The target is GlnQ from Bacillales incertae sedis, the ATP-binding protein of a glutamine transporter.

Target sequence: MALLSLRHIWKRNRKKEAILKGITADIQEGSFIALIGPSGAGKSTLLMLFNRMQDPDEGEIVYKGKPLPEWDILALRREVGMVFQKATMLEGTVADNIRMGFTLKGEKVDGARITACLEDVGLDGNMAERDAQTLSGGEMQRVALSRALAVNPRLLLLDEVTSALDPHSVQAVESTLLRLHRQEGKTIVMITHHIEQARRLSSEVWHLSGGELIETGKNPEIFLHPNDQRTKDFLAHGKEGAMI

Starting design, a 70-residue minibinder: MSEKVMIMKYYILQMIDANSKNPELKKILQYLLENVSKEDFEEVLEKVLEKVEDEDIKMFIKFLKIILKQ

Structure prediction before any mutation:
Amino acid sequence: MALLSLRHIWKRNRKKEAILKGITADIQEGSFIALIGPSGAGKSTLLMLFNRMQDPDEGEIVYKGKPLPEWDILALRREVGMVFQKATMLEGTVADNIRMGFTLKGEKVDGARITACLEDVGLDGNMAERDAQTLSGGEMQRVALSRALAVNPRLLLLDEVTSALDPHSVQAVESTLLRLHRQEGKTIVMITHHIEQARRLSSEVWHLSGGELIETGKNPEIFLHPNDQRTKDFLAHGKEGAMI
Amino acid sequence: MSEKVMIMKYYILQMIDANSKNPELKKILQYLLENVSKEDFEEVLEKVLEKVEDEDIKMFIKFLKIILKQ
Repeated sequence: MALLSLRHIWKRNRKKEAILKGITADIQEGSFIALIGPSGAGKSTLLMLFNRMQDPDEGEIVYKGKPLPEWDILALRREVGMVFQKATMLEGTVADNIRMGFTLKGEKVDGARITACLEDVGLDGNMAERDAQTLSGGEMQRVALSRALAVNPRLLLLDEVTSALDPHSVQAVESTLLRLHRQEGKTIVMITHHIEQARRLSSEVWHLSGGELIETGKNPEIFLHPNDQRTKDFLAHGKEGAMI
Repeated sequence: MSEKVMIMKYYILQMIDANSKNPELKKILQYLLENVSKEDFEEVLEKVLEKVEDEDIKMFIKFLKIILKQ
């Protein structure tokens, strides 16, 4: 049974224009899905349906065997964590920023646990007392990831979390995501524009274009033998860009 | 602004759950949720920040202000 299933999902904007067009797909527990496609394809809109920040206009989403409208919404949102492209940092220490992740869930946290949270995202535990405004963008994004992980969500949604980072920082965040996926069995859906990142990290690829789910497939097969010409073109184009 | 509104809604809803057993704090958070999409939301945040004594809620409001200004 899939962790999350979509059946005939439609979503329209306020002008009644279709943003998502009849999407049918499954997310298996423990998969790492790279959601790829051109800007404006509906990728972020699709992620917002998984945590019910928005509802579909037609179709059904089922999570852990229960239709999303039947879930207690607050319980669902604890199951589904999200990290946004911009890493928001409170003024104060790194510890203050990690504590926010626990405050959001009504939990207290001690210094030893804060240290562990930092180490889980590849940061030195002694950074806890450091001024958060001195962090690099990559360090800030890993602190933001630590906040989202504080309640141990089953499904982690990532919206272009490495797109503004330098290559060293990208590698650090990618190593963290691979540990979460491979060692902890986290289910991850990551929006990325970087095809080689999708190749390095994902177990499965979803190609979304013009609101349509063009193709899904397992890594490495989808990269070796894509079925749809639009996927072939997209993967070839991104590969060239990444090598330049 | 709808992306920022969605992000702030995401966090406000989590705080409502975290404070479900404190009716006074829950009312404050529900008020934020009701106003999150309004043009004057920054003013709403400032007014609540001035009145609230709970340190976790103060920190959360400051967090929302940063999201709003990003």

The site on the target combines nonpolar side chains (Met53, Phe84, Leu90, Met100, Leu104) with polar and charged ones (Arg77, Thr88, Glu91, Asp96, Lys105). The binder meets it with helices 1 and 4. Every structure here, and every effect on binding, comes from computational prediction rather than measurement. Each variant is made by editing the incumbent, the best binder so far, and is compared with it.

## Positions 10, 62 and 70

Is Y10I+K62R+Q70A predicted to be favourable or unfavourable for binding? Unfavourable. Binder Tyr10 lies against target Met53, Met82 and Phe84 and hydrogen-bonds to the Met82 backbone. Isoleucine cannot make that bond and, with the binder docked differently, meets target Met100 and Leu104 instead. Binder Ala70 gives up glutamine's hydrogen bond to target Thr88, and Arg62 finds no lasting partner.

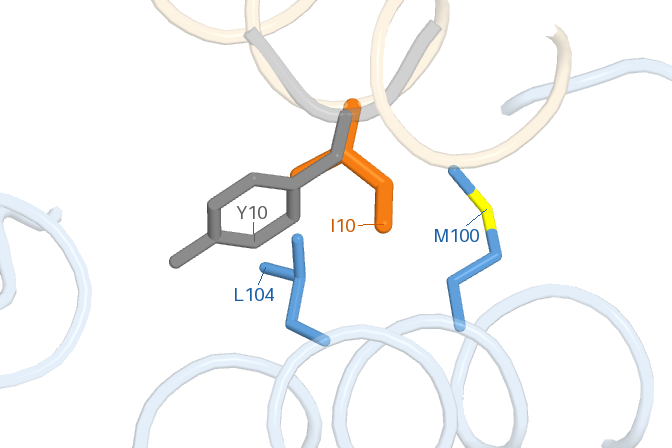
Y10I near target Met100 and Leu104, with the old binder overlaid on the new pose, the old side chain gray, the new one orange and target residues blue. These views use one predicted model apiece and draw its polar contacts as dashes; the text follows the consensus of the predictions, so the two can differ.

## Positions 6 and 63

How does M6E+F63W fare against the incumbent in the prediction? About equally, so it is not kept. Binder Trp63 retains phenylalanine's contacts with target Leu90, Met100 and Arg147, reaches Leu104 and hydrogen-bonds to the Thr88 backbone. Binder position 6 trades target Met53 for Met48. Both edits may be neutral, or they may cancel.

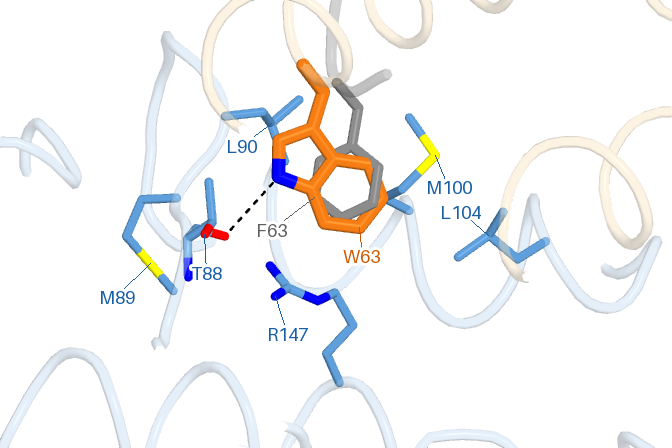
F63W among target Thr88, Leu90, Met100, Leu104 and Arg147.

## Positions 6 and 18

Does M6I+A18L compromise predicted recognition of the target? Yes, severely. Binder Ile6 keeps target Met53 and adds Met48, but Leu18 only grazes target Lys105 and its neighbours, where alanine sat snugly. Binder Gln14, Met15 and Asp56 lose packing on target Thr103 or Leu104, suggesting that the bulkier leucine props this end of the interface open.

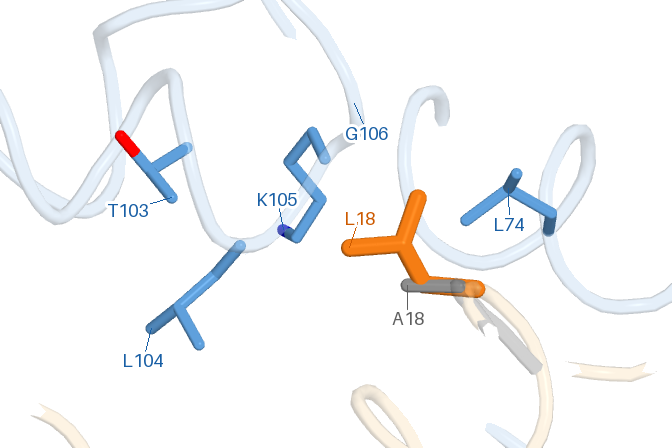
A18L near target Thr103, Leu104 and Lys105, with the old binder overlaid on the new pose.

## Positions 10, 18 and 63

Is Y10M+A18E+F63W expected to help or hinder binding? It hinders it greatly. The model cannot place the binder with confidence, so there are no new contacts to read. Since F63W was tolerated alongside M6E, suspicion falls on losing the binder's Tyr10 ring or its small Ala18.

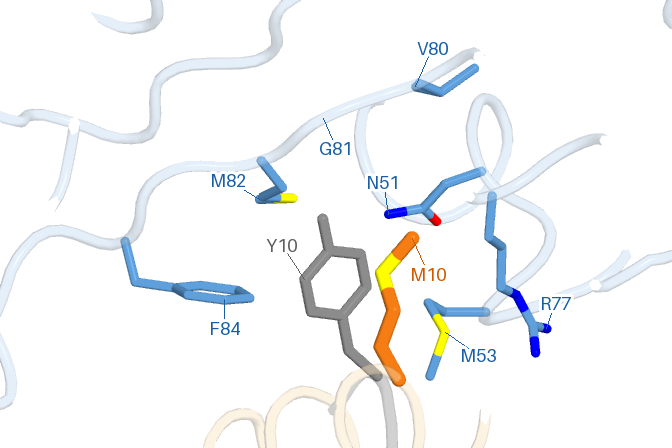
Y10M near target Met53, Met82 and Phe84, with the variant overlaid on the earlier design's pose.

## Positions 66 and 70

How does I66V+Q70R compare with the incumbent in the model? It fares worse. On helix 4, the shorter Val66 keeps target Thr88 but no longer reaches Leu90. Binder Arg70 hydrogen-bonds to the target's Ala87 backbone, apparently a poor exchange for glutamine's packing on Lys86 and bond to Thr88.

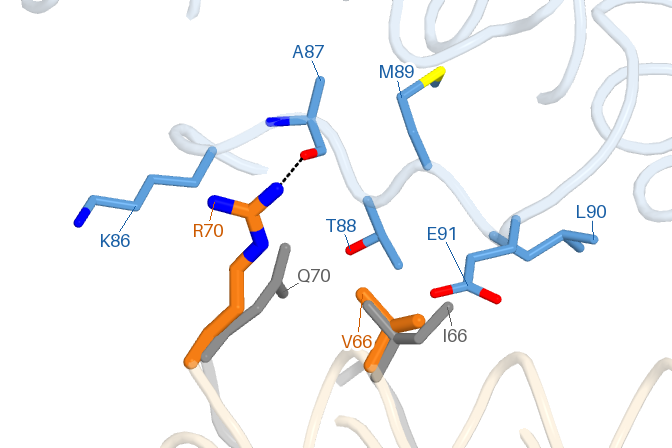
Q70R and I66V along target Lys86 to Glu91.

## Positions 13 and 18

Is recognition predicted to suffer with L13F+A18M? Yes, badly. Binder Phe13 adds target Met53 to leucine's contact with Arg77, and Met18 spreads over target Leu104, Lys105 and Gly106. The added packing does not explain the result, although binder Gln14 loses its hydrogen bond to target Lys105. Again, a large drop accompanies a larger residue at binder position 18.

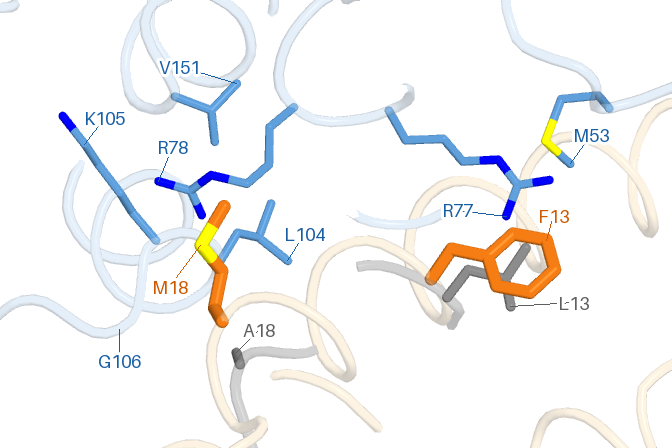
A18M and L13F with target Met53, Arg77, Leu104 and Lys105.

## Positions 11, 17 and 60

Is Y11Q+D17L+F60Y favourable for modelled binding? No, it is unfavourable, and the binder adopts another pose. Its Tyr11 and Phe60 both rested on target Leu104, with Tyr11 also on Phe84. Now Gln11 hydrogen-bonds to target Arg77, Tyr60 to the target's Met53 backbone, and Leu17 moves from target Leu74 to Phe84. Removing the ring at position 11 may loosen the original fit.

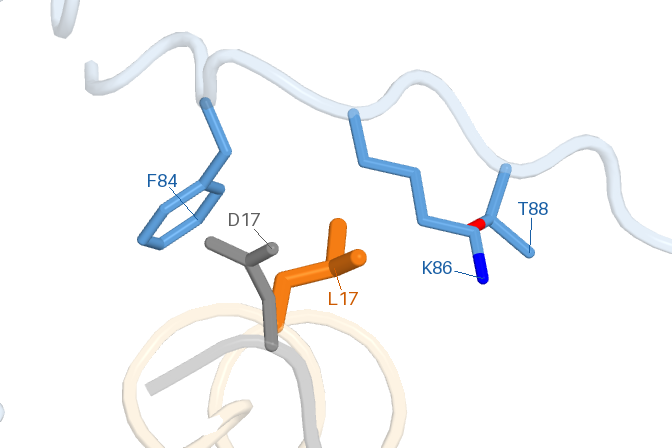
D17L near target Phe84, Lys86 and Thr88, with the old binder overlaid on the new pose.

## Positions 10 and 13

How is Y10H+L13Y predicted to fare against the incumbent? Worse. Binder His10 still offers a ring to target Met53 and Phe84, but loses both packing and hydrogen bonding with Met82, probably because it is shorter than tyrosine. Binder Tyr13 only brushes target Arg77, which leucine packed against.

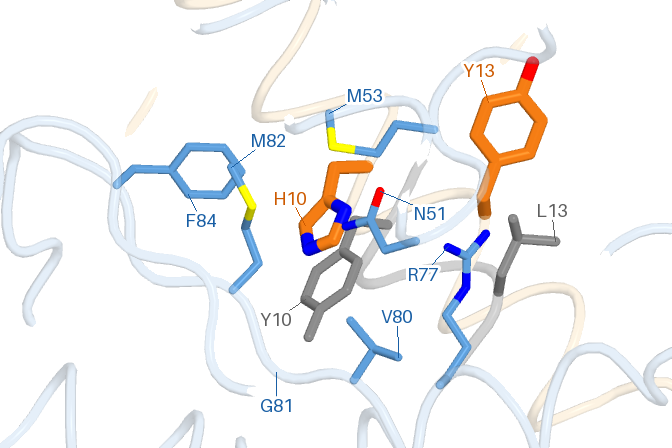
Y10H and L13Y with target Met53, Arg77, Met82 and Phe84.

## Positions 10, 13 and 16

Does Y10K+L13M+I16M impair recognition in the model? Yes, greatly, and no reliable pose emerges. Binder Ile16 had no stable contact to lose. A likelier cause is Lys10, which would bring a positive charge to a largely nonpolar patch near target Arg77, though the edits cannot be separated.

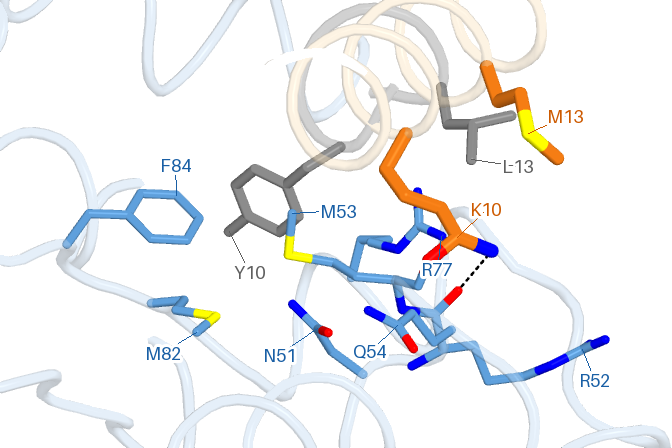
Y10K and L13M with target Met53, Arg77, Met82 and Phe84.

## Positions 10 and 13 again

Is Y10I+L13E predicted to favour or disfavour binding? It disfavours it strongly. Binder Glu13 turns leucine's packing on target Arg77 into a salt bridge. However, Ile10 loses target Met82 and Phe84, binder Tyr11 also leaves Phe84, and Gln14 drops its bond to target Lys105. The ion pair seems unable to make up for these losses.

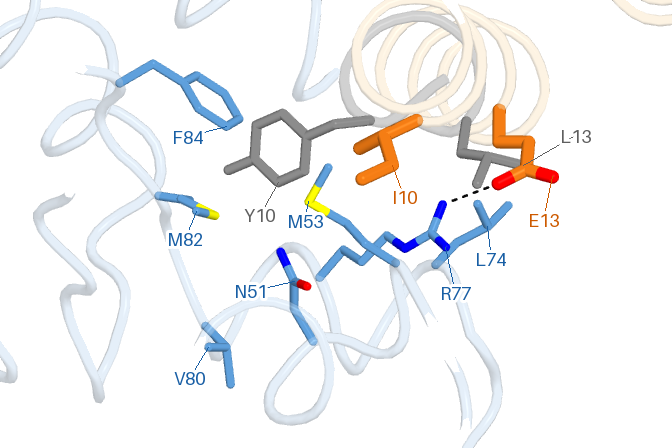
Y10I and L13E with target Met53, Arg77, Met82 and Phe84.

## Positions 14 and 66

How does Q14E+I66L stand against the incumbent in the prediction? It fares worse. Binder Glu14 converts the hydrogen bond with target Lys105 into a salt bridge but leaves Leu104. Binder Leu66 keeps target Leu90 and loses Thr88. An exposed salt bridge competes with water, so it may not repay the lost packing.

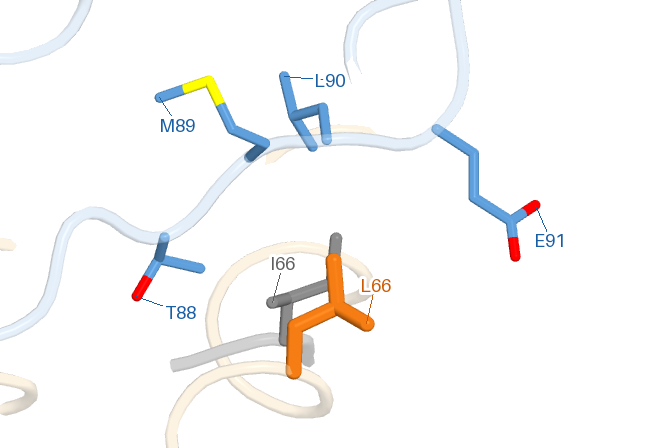
I66L beside target Thr88, Met89, Leu90 and Glu91.

## Positions 11 and 13

Does Y11W+L13E weaken predicted recognition? Yes. Binder Trp11 adds target Met100 to tyrosine's contacts with Phe84 and Leu104, and Glu13 again pairs with target Arg77. Yet binder Tyr10, Gln14 and Met15 lose their links to target Met82, Lys105 and Thr103, respectively. The larger ring may be unsettling helix 1.

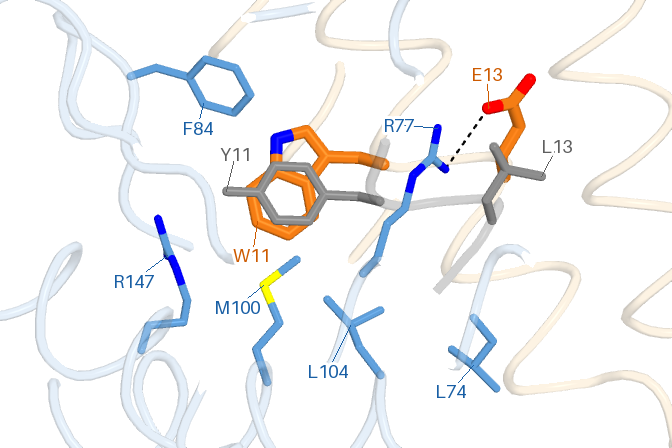
Y11W and L13E with target Arg77, Phe84, Met100 and Leu104.

## Positions 17, 59 and 66

Is D17N+M59K+I66K expected to be favourable or unfavourable for binding? Unfavourable. The pose shifts, and binder Lys59 forms a salt bridge with target Asp96 while giving up methionine's contacts with Met100 and Thr103. Binder Lys66 exchanges packing on target Leu90 for a hydrogen bond to the Met89 backbone, and Asn17 bonds to target Arg78. Helix 1 loses some hold on target Thr103, Leu104 and Lys105, which may outweigh these gains.

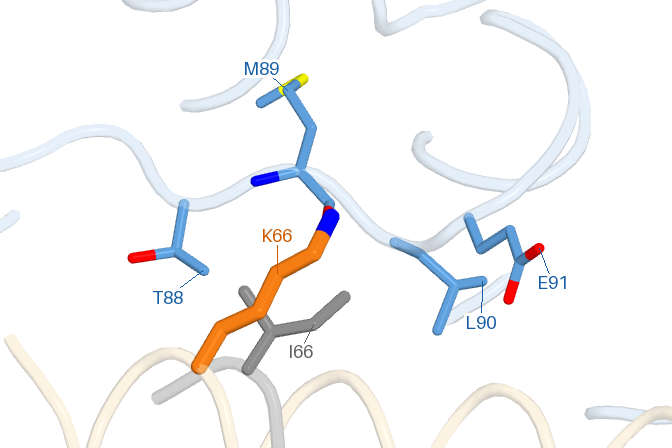
I66K beside target Thr88, Met89, Leu90 and Glu91.

## Positions 59 and 66

How does M59R+I66K fare against the incumbent in the model? Better, and it becomes the new incumbent. Binder Arg59 keeps methionine's packing on target Leu90, forms a salt bridge with Asp96 and hydrogen-bonds to the Glu91 backbone. Binder Lys66 again bonds to the target's Met89 backbone. As the pose shifts, binder Tyr11 moves from target Leu104 to Met100 and Arg147, while Gln14 leaves Leu104 and Lys105 for Arg77 and Met100.

Arginine's branched tip can serve several acceptors at once, which may explain its advantage over lysine. The previous variant also carried D17N, however, so the comparison does not isolate position 59.

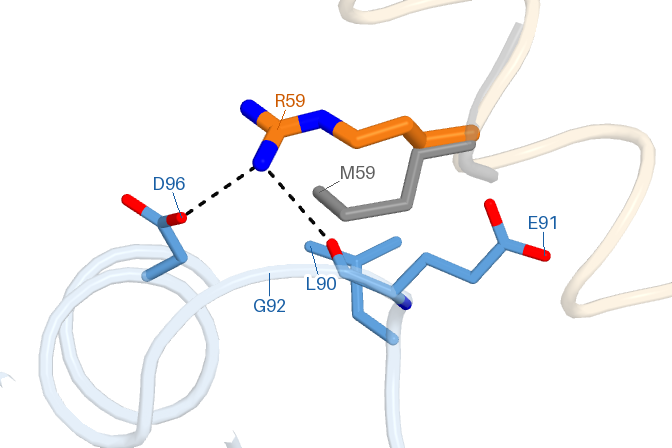
M59R with target Leu90, Glu91, Gly92 and Asp96, with the old binder overlaid on the new pose.

## Positions 7 and 14

Does I7Y+Q14K compromise modelled recognition? Yes. Binder Tyr7 keeps isoleucine's contact with target Phe84 and adds hydrogen bonds to Lys86 and Thr88. But binder Lys14 holds on to nothing, whereas glutamine bonded to target Arg77 and the Met100 backbone. Repulsion from Arg77 is a plausible cause.

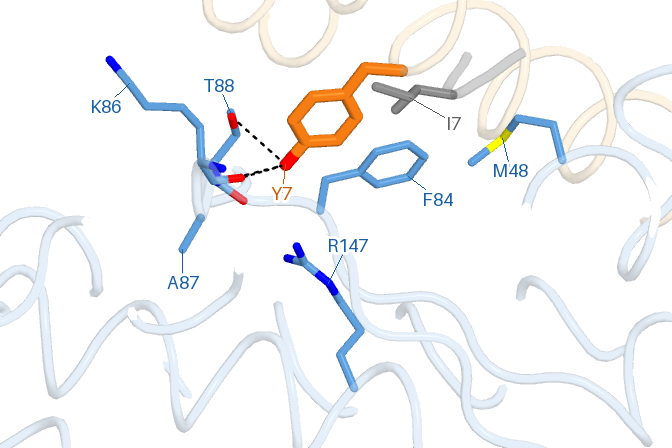
I7Y with target Phe84, Lys86, Ala87 and Thr88.

## Positions 3, 13 and 21

Is E3F+L13Q+K21D predicted to help or hinder binding? It hinders it. Binder Phe3 removes a negative charge near target Asp159 and packs on Met48, while position 21 stays clear of the target. Binder Gln13 surrenders leucine's packing on target Met53, Ile73 and Leu74 and scarcely meets Arg77, with no charge to pair with it. Binder Tyr10 also loses its bond to target Met82.

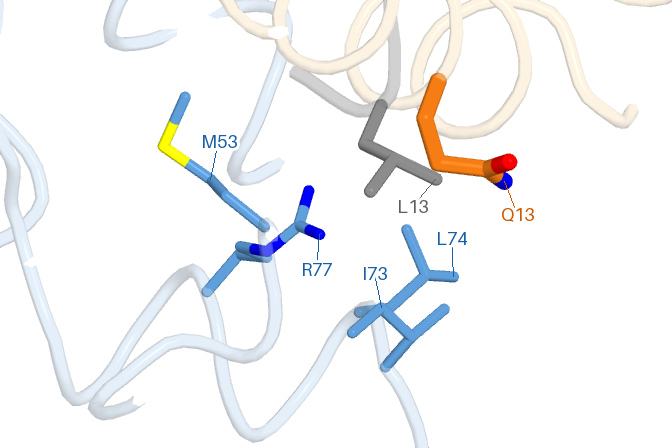
L13Q with target Met53, Ile73, Leu74 and Arg77.

## Positions 11, 14 and 60

How is Y11Q+Q14K+F60Y expected to fare against the incumbent? Far worse. Binder Gln11 loses tyrosine's links to target Met100 and Arg147 and only skims Phe84. Lys14 again has no steady partner, while Tyr60 preserves phenylalanine's contact with target Met100. The pose shifts and binder Leu13 loses its packing, suggesting that helix 1 is poorly anchored.

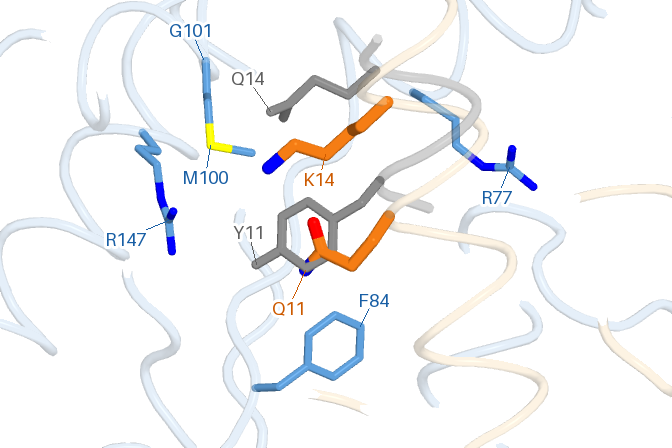
Q14K and Y11Q with target Arg77, Phe84, Met100 and Arg147.

## Positions 6, 13 and 14

Does M6L+L13E+Q14M compromise predicted recognition? No, recognition improves, and the variant becomes the incumbent. Binder Leu6 keeps target Met48 and Gln54 but loses Met53. Glu13 trades nonpolar packing for a salt bridge with target Arg77, while Met14 replaces glutamine's hydrogen bonds with packing between Arg77 and Leu104. Binder Tyr11 regains target Leu104, although Tyr10 lets go of Met82.

L13E appeared earlier in losing variants, so its value may depend on context, including the presence of both Tyr10 and Tyr11. No single edit can take the credit.

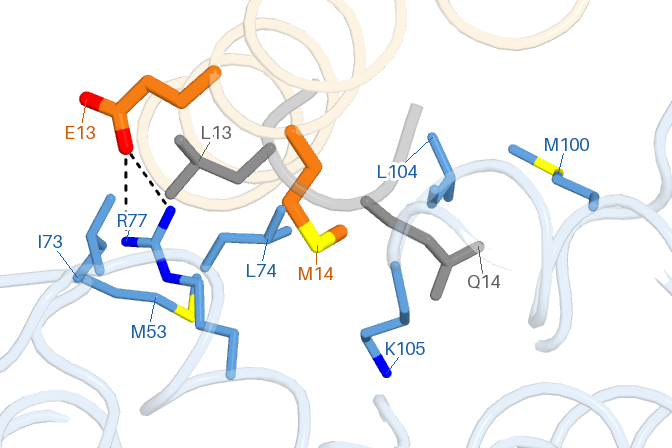
Q14M and L13E with target Met53, Arg77, Met100 and Leu104.

## What the target wants

The best design overall carries M6L+L13E+Q14M+M59R+I66K. It is predicted to bind better than the starting design, with a confidently modelled interface.

Final sequence: MSEKVLIMKYYIEMMIDANSKNPELKKILQYLLENVSKEDFEEVLEKVLEKVEDEDIKRFIKFLKKILKQ

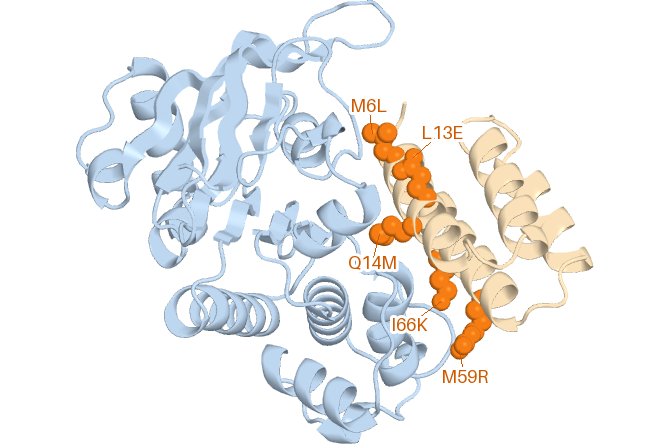
The whole final complex, with the target pale blue, the binder pale orange and side chains that differ from the start as orange spheres.

On binder helix 1, the predictions favour tyrosines at positions 10 and 11, together covering target Met53, Phe84, Met100 and Leu104. Every variant replacing either loses ground, though always with other edits present. Tyr10's packing may matter more than its bond to target Met82, which the best design lacks. Nearby, the favoured combination is an acid at 13 facing target Arg77, an uncharged, flexible methionine at 14 reaching Leu104, and leucine at 6 against Met48.

On helix 4, they favour an aromatic ring at 63 over target Leu90 and Met100, flanked by long basic side chains. Binder Arg59 reaches target Asp96 and the Glu91 backbone, and Lys66 the Met89 backbone. The unedited binder Lys62 pairs with target Glu91, and Gln70 hydrogen-bonds to Thr88.

The predictions argue against enlarging binder Ala18, at least in the starting pose, against either charge at position 14, and against giving up either tyrosine. A new salt bridge or hydrogen bond is not enough in itself, since several variants gain one and still fare worse as neighbouring contacts slip.